# Changing a minibinder step by step against a carrier domain

The target was a carrier domain-containing protein from Actinomycetes, possibly a single domain of it.

Target sequence: MTSGTESRTDDVQGVVLDFLRARTGAEWDAERDLFAEGGLSSLFAMELVVHLEQCFDVEIAGPDLRLDNFRTVRAMTALVDRLRAGGAGG

Starting binder sequence: SSDEERELLREVREAIREYAAEGSPEPELVEDLARVFERNGIDPDNLDDTLFARLYEAYREVKRELQ

Structure prediction before any mutation:
Amino acid sequence: MTSGTESRTDDVQGVVLDFLRARTGAEWDAERDLFAEGGLSSLFAMELVVHLEQCFDVEIAGPDLRLDNFRTVRAMTALVDRLRAGGAGG
Amino acid sequence: SSDEERELLREVREAIREYAAEGSPEPELVEDLARVFERNGIDPDNLDDTLFARLYEAYREVKRELQ
């Protein structure tokens, strides 16, 4: 038993997949292009940025604000992992 | 950037301020922003990286102003 809340932030991909299922009602995987035909609007990427910053306590700014970083769950996971490694150095 | 881009970003910031003040759910903000873009002749389903980055930077600026 843990003494506190198990951190979902160790499973970035799982957290993002759960969010997508809840928001879209569809099944996603790590490689599926979110913005491909029949997918989500590129404006939805703003909602993804907000969600990632809130869930993982990261700041996504400057050159990281590109649509390709939010196009797949794998890309978002890699982005969050990179930002936490740099920021968590504190 | 043009007078049109400046006006767009003003409308974007206004929508973000209203969202933050009311505590509205994020889907409502996205819907309002889509309407702002459509009014300004921009397809909200096909943003480029420049506009996307400016949109989020505006969001962050407004959020910081309200803290």
């Amino acid at each position: 038993m843990t003494s506190g809340t198990e951190s979902r932030t160790d499973d970035v991909q799982g957290v993002v997949l759960d969010f997508l299922r809840a928001r879209t009602g569809a099944e996603w995987d790590a490689e599926r292009d979110l913005f491909a035909e029949g997918g989500l609007s590129s404006l939805f990427a703003m909602e993804l940025v907000v969600h990632l910053e809130q869930c993982f306590d990261v700041e996504i700014a400057g050159p990281d604000l590109r649509l390709d970083n939010f196009r797949t769950v794998r890309a978002m996971t890699a982005l969050v992992d990179r930002l936490r490694a740099g920021g968590a150095g504190g | 950037s043009s007078d049109e881009e400046r006006e767009l970003l003003r409308e974007v910031r206004e929508a973000i301020r209203e969202y933050a003040a009311e505590g509205s759910p994020e889907p409502e903000l996205v819907e309002d922003l889509a309407r702002v873009f459509e009014r300004n002749g921009i397809d909200p389903d096909n943003l480029d990286d420049t506009l996307f980055a400016r949109l989020y930077e505006a969001y962050r600026e407004v959020k910081r102003e309200l803290q």

All structures and effects on binding described here were computed predictions, and none was measured in a laboratory.

## 1. p.Leu33Val/p.Arg60Tyr

The starting binder served as the first reference. Its Leu33, on helix 2, rested against target Met46, while Arg60, on helix 3, formed a salt bridge with target Glu59 and a hydrogen bond to the Ile60 backbone.

Computed binding went down, and both changes were dropped. Val33 touched target Leu43 instead, and Tyr60 found no lasting partner. Losing either the methionine contact or the arginine's polar bonds could have been responsible.

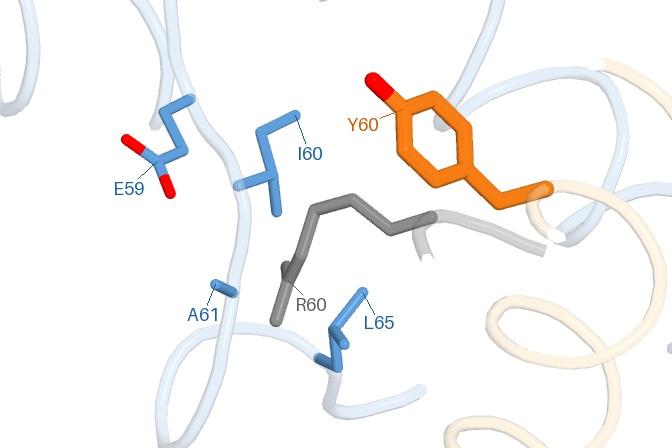
The p.Arg60Tyr change, with the old side chain in gray, the new one in orange, and target Glu59, Ile60, Ala61 and Leu65 in blue. In every panel, a dashed line is a polar contact in that particular model; a bond that most other predictions lack is treated as absent in the text.

## 2. p.Leu29Phe/p.Leu33Arg

Both leucines lay on binder helix 2 near target Met46, which Leu29 grazed and Leu33 contacted more fully.

Computed binding went down, leaving the reference in place. Neither new side chain held a contact. A charged arginine was probably a poor substitute beside the nonpolar methionine, although the phenylalanine may have contributed.

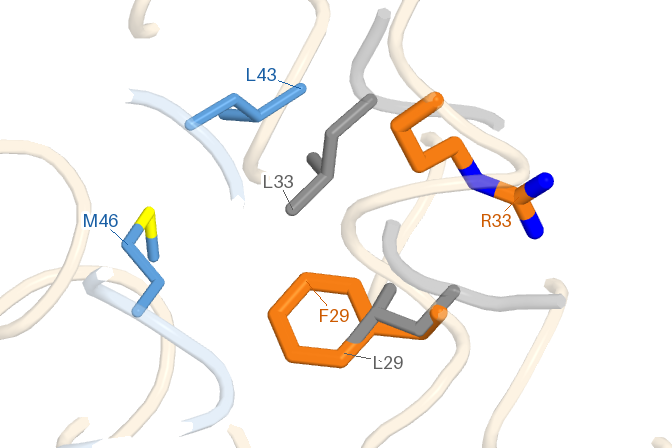
Changes p.Leu29Phe/p.Leu33Arg with target Leu43 and Met46.

## 3. p.Tyr56Ile/p.Arg60His

On helix 3, binder Tyr56 lay against target Val49, Val50, Glu53 and Leu65, hydrogen-bonding to the glutamate. Binder Arg60 engaged target Glu59 and the Ile60 backbone.

Computed binding went up, and this design became the reference. Ile56 settled against target Met46, Val49 and Leu65, while His60 hydrogen-bonded to target Glu53 and touched Glu59. The pair seemed to divide the tyrosine's work, one covering hydrophobic surface and the other satisfying the carboxylate.

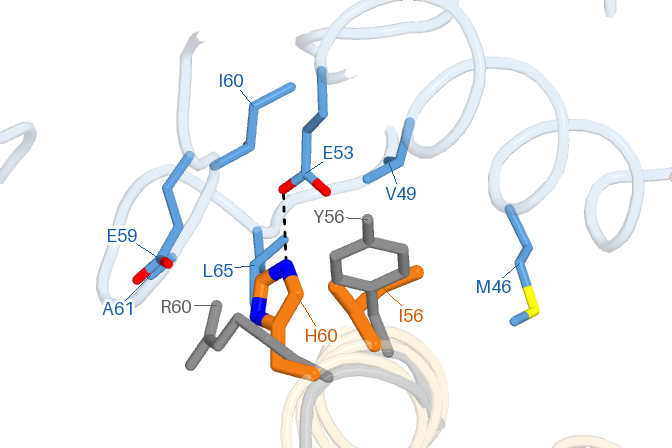
Changes p.Tyr56Ile/p.Arg60His among target Met46, Val49, Glu53, Glu59 and Leu65.

## 4. p.Phe52Met/p.Ile56Leu

Binder Phe52, on helix 3, occupied a pocket lined by target Ala45, Val49, Leu65, Arg66, Leu67 and Phe70. One turn along, Ile56 touched target Met46, Val49 and Leu65.

Computed binding went down sharply, and the pair was discarded. Met52 contacted only target Met46, which Leu56 no longer reached. A flexible chain apparently could not fill the pocket as the broad aromatic ring had.

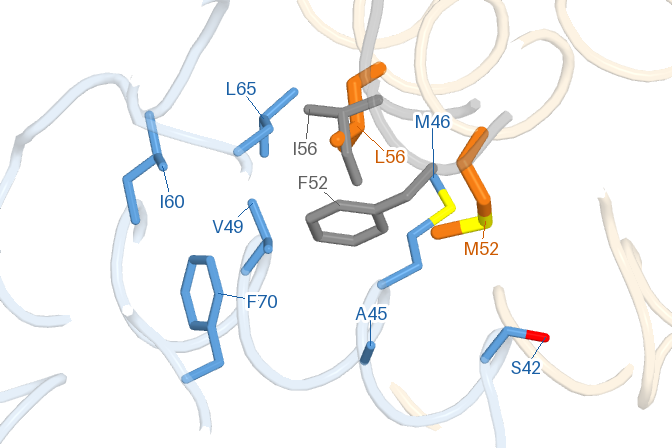
Changes p.Phe52Met/p.Ile56Leu with target Ala45, Met46, Val49, Leu65 and Phe70.

## 5. p.Ile16Thr/p.His60Gln

Ile16, on binder helix 1, only brushed target Met46. Binder His60 lay against target Glu53 and Glu59, hydrogen-bonding to the former.

The reference stayed, as computed binding went far down. Thr16 had no stable contact. Gln60 bonded to target Glu53 and the Ile60 backbone but lacked the ring's packing, suggesting that hydrogen bonds alone were insufficient. Threonine may also have weakened the binder's core.

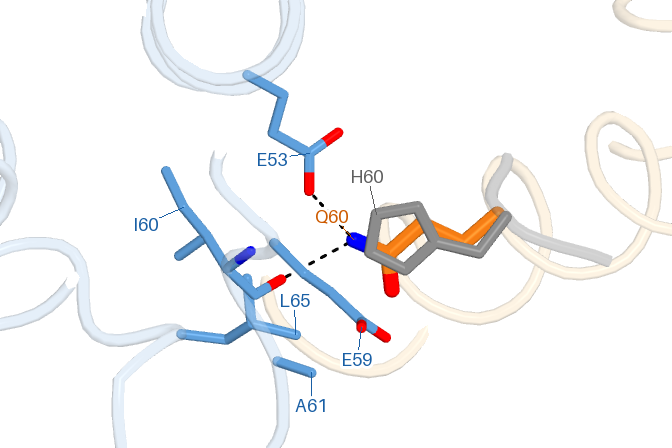
The p.His60Gln change near target Glu53, Glu59 and Ile60.

## 6. p.Phe52Val/p.Ala53Ile

These neighbours sat on binder helix 3, Phe52 in the target's hydrophobic pocket and Ala53 against target Leu65.

Computed binding went down, so neither change was kept. Ile53 still touched target Leu65, but Val52 reached only target Ser42 and Leu67, and the binder loop lost hydrogen bonds to target Ser41. Valine was probably too short for the pocket.

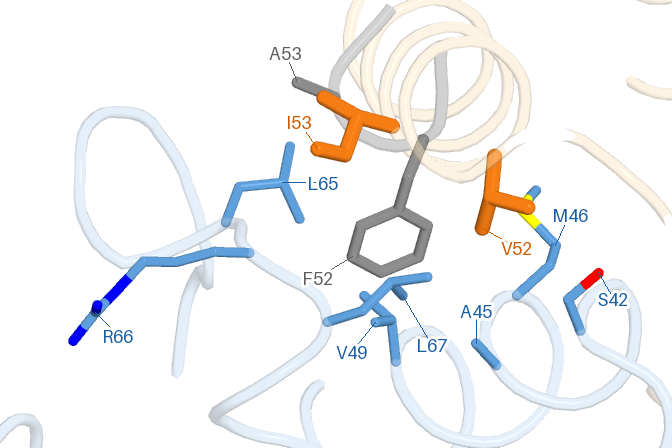
Changes p.Phe52Val/p.Ala53Ile with target Ser42, Val49, Leu65 and Leu67.

## 7. p.Leu29Ala/p.Asp49Trp

In the current reference, binder Leu29 leaned on target Met46. Asp49, early in helix 3, touched target Arg66 and hydrogen-bonded to the Leu67 backbone.

Computed binding went down steeply, and the reference stood. Trp49 spread across target Phe35, Leu65, Arg66, Leu67 and Phe70, but the hydrogen bond vanished, Ala29 lost contact and the binder shifted. The bulky ring may have gained its contacts at the expense of the overall fit.

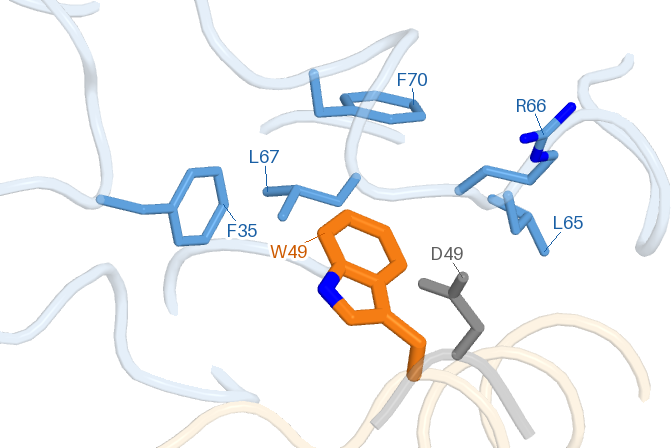
The p.Asp49Trp change with target Phe35, Leu65, Arg66, Leu67 and Phe70.

## 8. p.Leu29Arg/p.Leu47His

Binder Leu29 contacted target Met46. Leu47, in the loop before helix 3, touched target Leu43 and used its backbone to bond with target Ser42.

This pair sent computed binding far down and was dropped. Arg29 had no steady partner, while His47 turned to target Phe35 and the Leu40 backbone. Polar replacements probably suited the nonpolar Leu43 and Met46 surface of the target poorly.

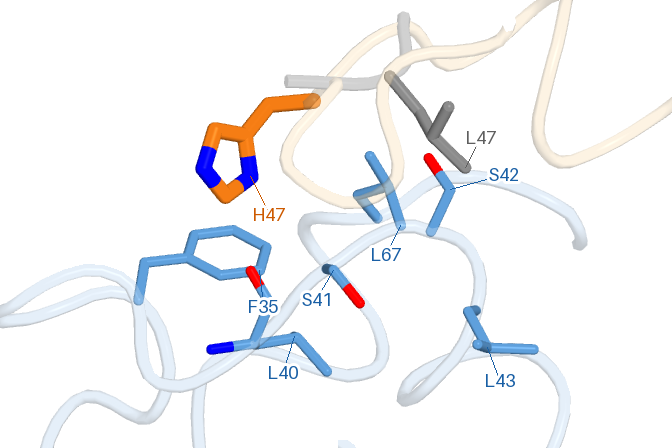
The p.Leu47His change with target Phe35, Leu40, Ser42 and Leu43.

## 9. p.Asp45Gln/p.Leu55Tyr

In the binder loop, Asp45 hydrogen-bonded to target Ser41 and, through its backbone, to Ser42. Leu55, on helix 3, touched target Met46.

Computed binding went down by a wide margin, and the reference was retained. Tyr55 preserved the methionine contact, but binder Gln45 and Pro44 both lacked the earlier bonds to target Ser41. The short aspartate may have positioned the loop, though crowding by tyrosine could not be excluded.

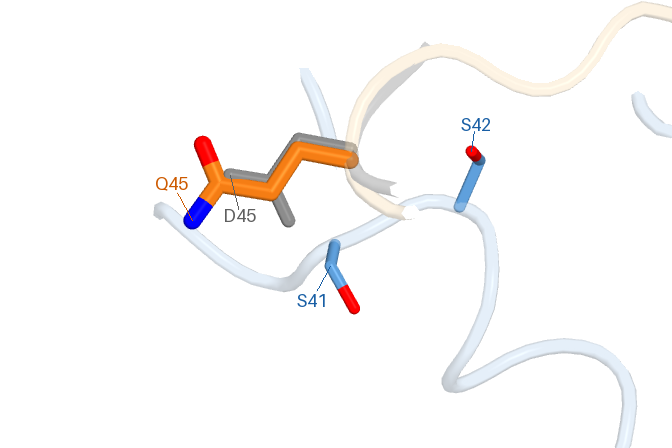
The p.Asp45Gln change beside target Ser41 and Ser42.

## 10. p.Leu29Pro/p.Asp45Glu

Binder Leu29 rested on target Met46, and binder Asp45 bonded to target Ser41 and Ser42.

Computed binding went down heavily, so neither change survived. Glu45 kept only the backbone bond to target Ser42, and Pro29 made no lasting contact. Preserving the charge evidently did not preserve the loop's bonding geometry, and proline probably distorted helix 2.

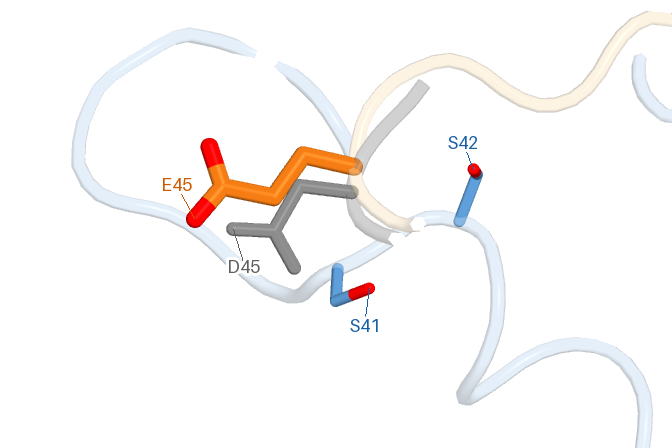
The p.Asp45Glu change beside target Ser41 and Ser42.

## 11. p.Asn46Asp/p.Phe52Ile

Asn46, in the binder loop, lightly touched target Ser42, while binder Phe52 filled the hydrophobic pocket.

With these changes computed binding went down, and the reference remained. Asp46 stayed marginal, and Ile52 merely skimmed target Ser42 and Ala45. As with methionine and valine, hydrophobicity without the ring's size and shape seemed inadequate.

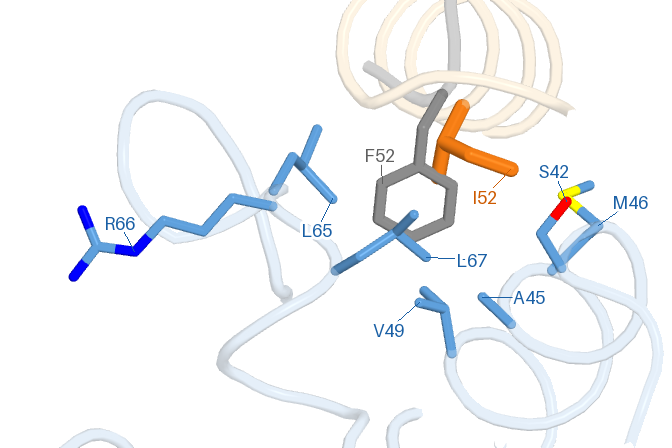
The p.Phe52Ile change with target Ser42, Ala45, Val49 and Leu67.

## 12. p.Glu7Ala/p.Ala53Arg

Glu7, on binder helix 1, had no regular contact with the target, whereas binder Ala53 touched target Leu65.

Computed binding was essentially unchanged, and the changes were not adopted. Ala7 remained out of contact, and Arg53 still met target Leu65. Position 53 probably lay at the rim, where a long side chain could extend into solvent.

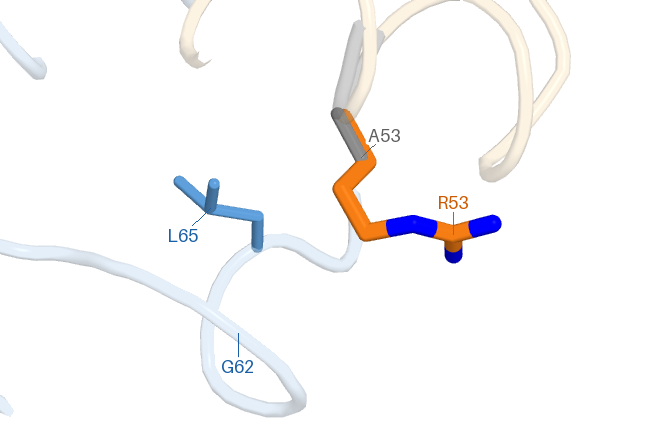
The p.Ala53Arg change near target Gly62 and Leu65.

## 13. p.Leu33Ile/p.Ala34Arg

On binder helix 2, Leu33 lay against target Met46, and Ala34 just reached target Leu43.

Computed binding went up, making this the new reference. Ile33 lightly touched target Leu43 and Met46, while Arg34 hydrogen-bonded to target Ser41. The arginine's long reach plausibly added a polar anchor beside the loop, but neither change was tested alone.

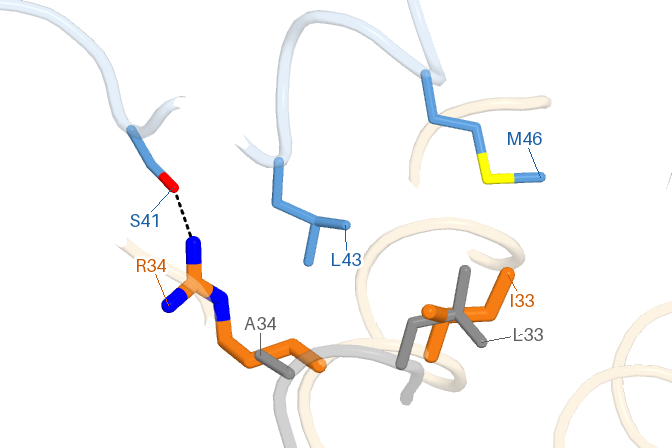
Changes p.Leu33Ile/p.Ala34Arg with target Ser41, Leu43 and Met46.

## 14. p.Ile33Ala/p.Pro44Ala

Binder Ile33 grazed target Leu43 and Met46. The backbone of loop residue Pro44 hydrogen-bonded to target Ser41 and the Leu43 backbone.

Computed binding went down markedly, and both alanines were rejected. Ala33 lost contact, as did binder Tyr59 with target Met46. Ala44 retained the backbone bonds and added one to target Ser42, so its contacts did not explain the large fall. Thinner packing around the methionine or a more flexible loop might have.

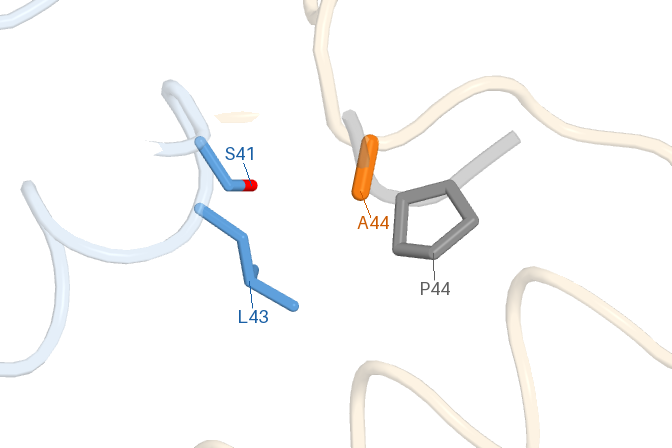
The p.Pro44Ala change with target Ser41 and Leu43.

## 15. p.Glu26Met/p.Glu57Asp

Glu26, on binder helix 2, touched target Val50 and His51 and sat near the similarly charged target Glu47. Glu57, on helix 3, brushed target Leu65.

Computed binding went up, and both changes entered the reference. Met26 lay against target Glu47 and Val50, while Asp57 remained peripheral. Replacing charge repulsion with neutral packing was the likeliest explanation, although the two changes were not separated.

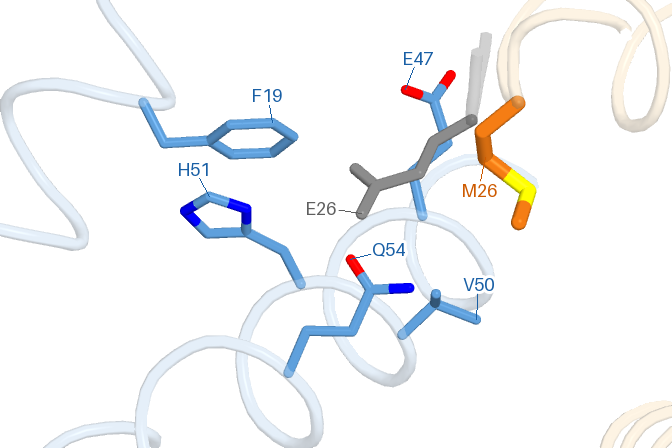
The p.Glu26Met change with target Glu47, Val50 and His51.

## 16. p.Asp45Leu/p.Asp49Met

Binder Asp45 hydrogen-bonded to target Ser41. Binder Asp49 touched target Arg66 and bonded to the Leu67 backbone.

Computed binding went down, and the reference held. Leu45 only skimmed target Leu40 and Ser41, and Met49 touched target Arg66 and Leu67 without a hydrogen bond. Binder Arg34 also lost its bond to target Ser41. These sites appeared to prefer short hydrogen-bond acceptors over nonpolar bulk.

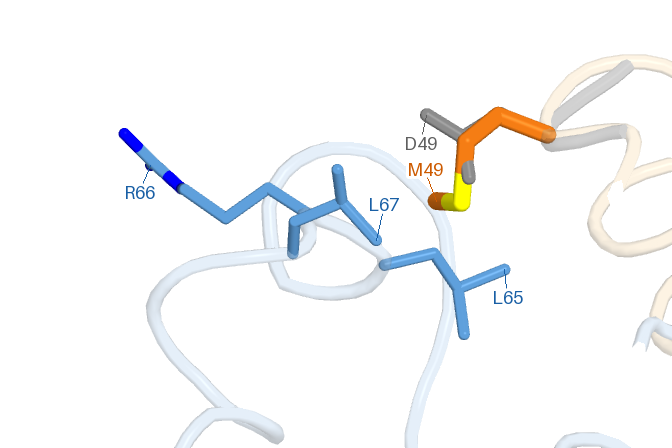
The p.Asp49Met change with target Leu65, Arg66 and Leu67, the old binder overlaid on the new pose.

## 17. p.Ile33Val/p.Pro44Arg

In this reference, binder Ile33 sat against target Leu43 and Met46, and the Pro44 backbone bonded to target Ser41, Ser42 and Leu43.

The pair brought computed binding down and was set aside. Val33 retained only target Leu43, Arg44 had no stable contact, and binder Arg34, Asp45 and Asn46 lost bonds to the target serines. Proline's rigidity had probably helped organize this network.

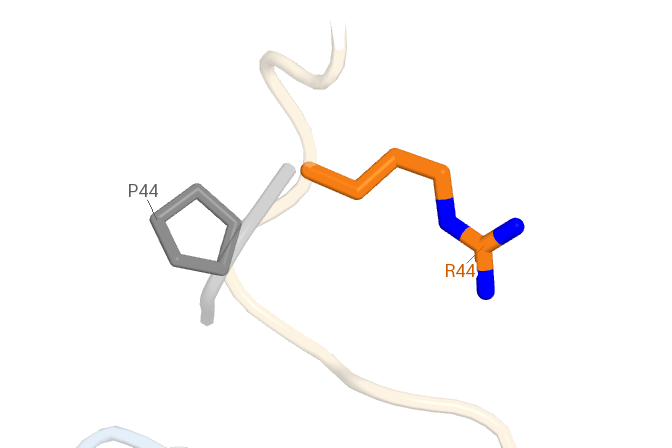
The p.Pro44Arg change, with the old binder overlaid on the new pose and no target residue near enough to draw.

## The final design and what the target wants

Design 15 was the best overall, carrying p.Glu26Met/p.Leu33Ile/p.Ala34Arg/p.Tyr56Ile/p.Glu57Asp/p.Arg60His. Its computed binding was far above that of the starting binder, and its interface was predicted with confidence.

Final sequence: SSDEERELLREVREAIREYAAEGSPMPELVEDIRRVFERNGIDPDNLDDTLFARLIDAYHEVKRELQ

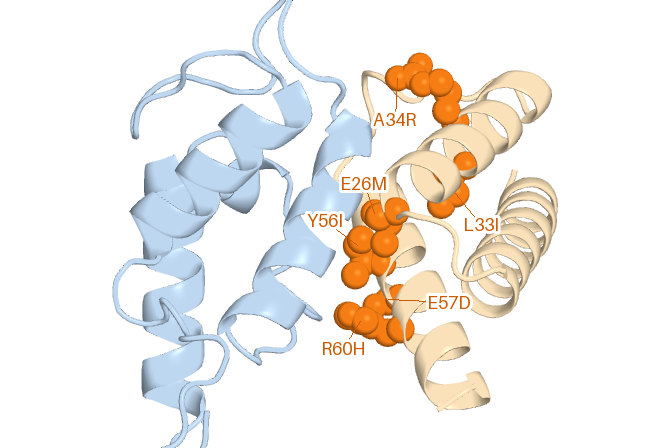
The final complex, with the target in pale blue, the binder in pale orange and side chains that differ from the start as orange spheres.

Because changes came in pairs, preferences at single positions remained inferences. On binder helix 3, the predictions favored aromatic Phe52 in the pocket around target Val49, Leu67 and Phe70. Hydrophobic Leu55, Ile56 and Tyr59 covered target Met46, with Asp49 bonding to the target backbone at one end and His60 to target Glu53 at the other.

On helix 2, they favored neutral Met26 beside target Glu47, nonpolar Leu29, and a hydrophobic residue at 33 long enough to reach target Met46. Around target Ser41 to Leu43, they favored a binder loop with rigid Pro44, short polar Asp45 and nonpolar Leu47, supported by Arg34. Binder positions 7 and 53 appeared tolerant.

The predictions disfavored aliphatic replacements for binder Phe52, small or charged residues at 29 and 33, longer side chains at 45 and 49, loss of the loop proline, and probably a negative charge facing target Glu47.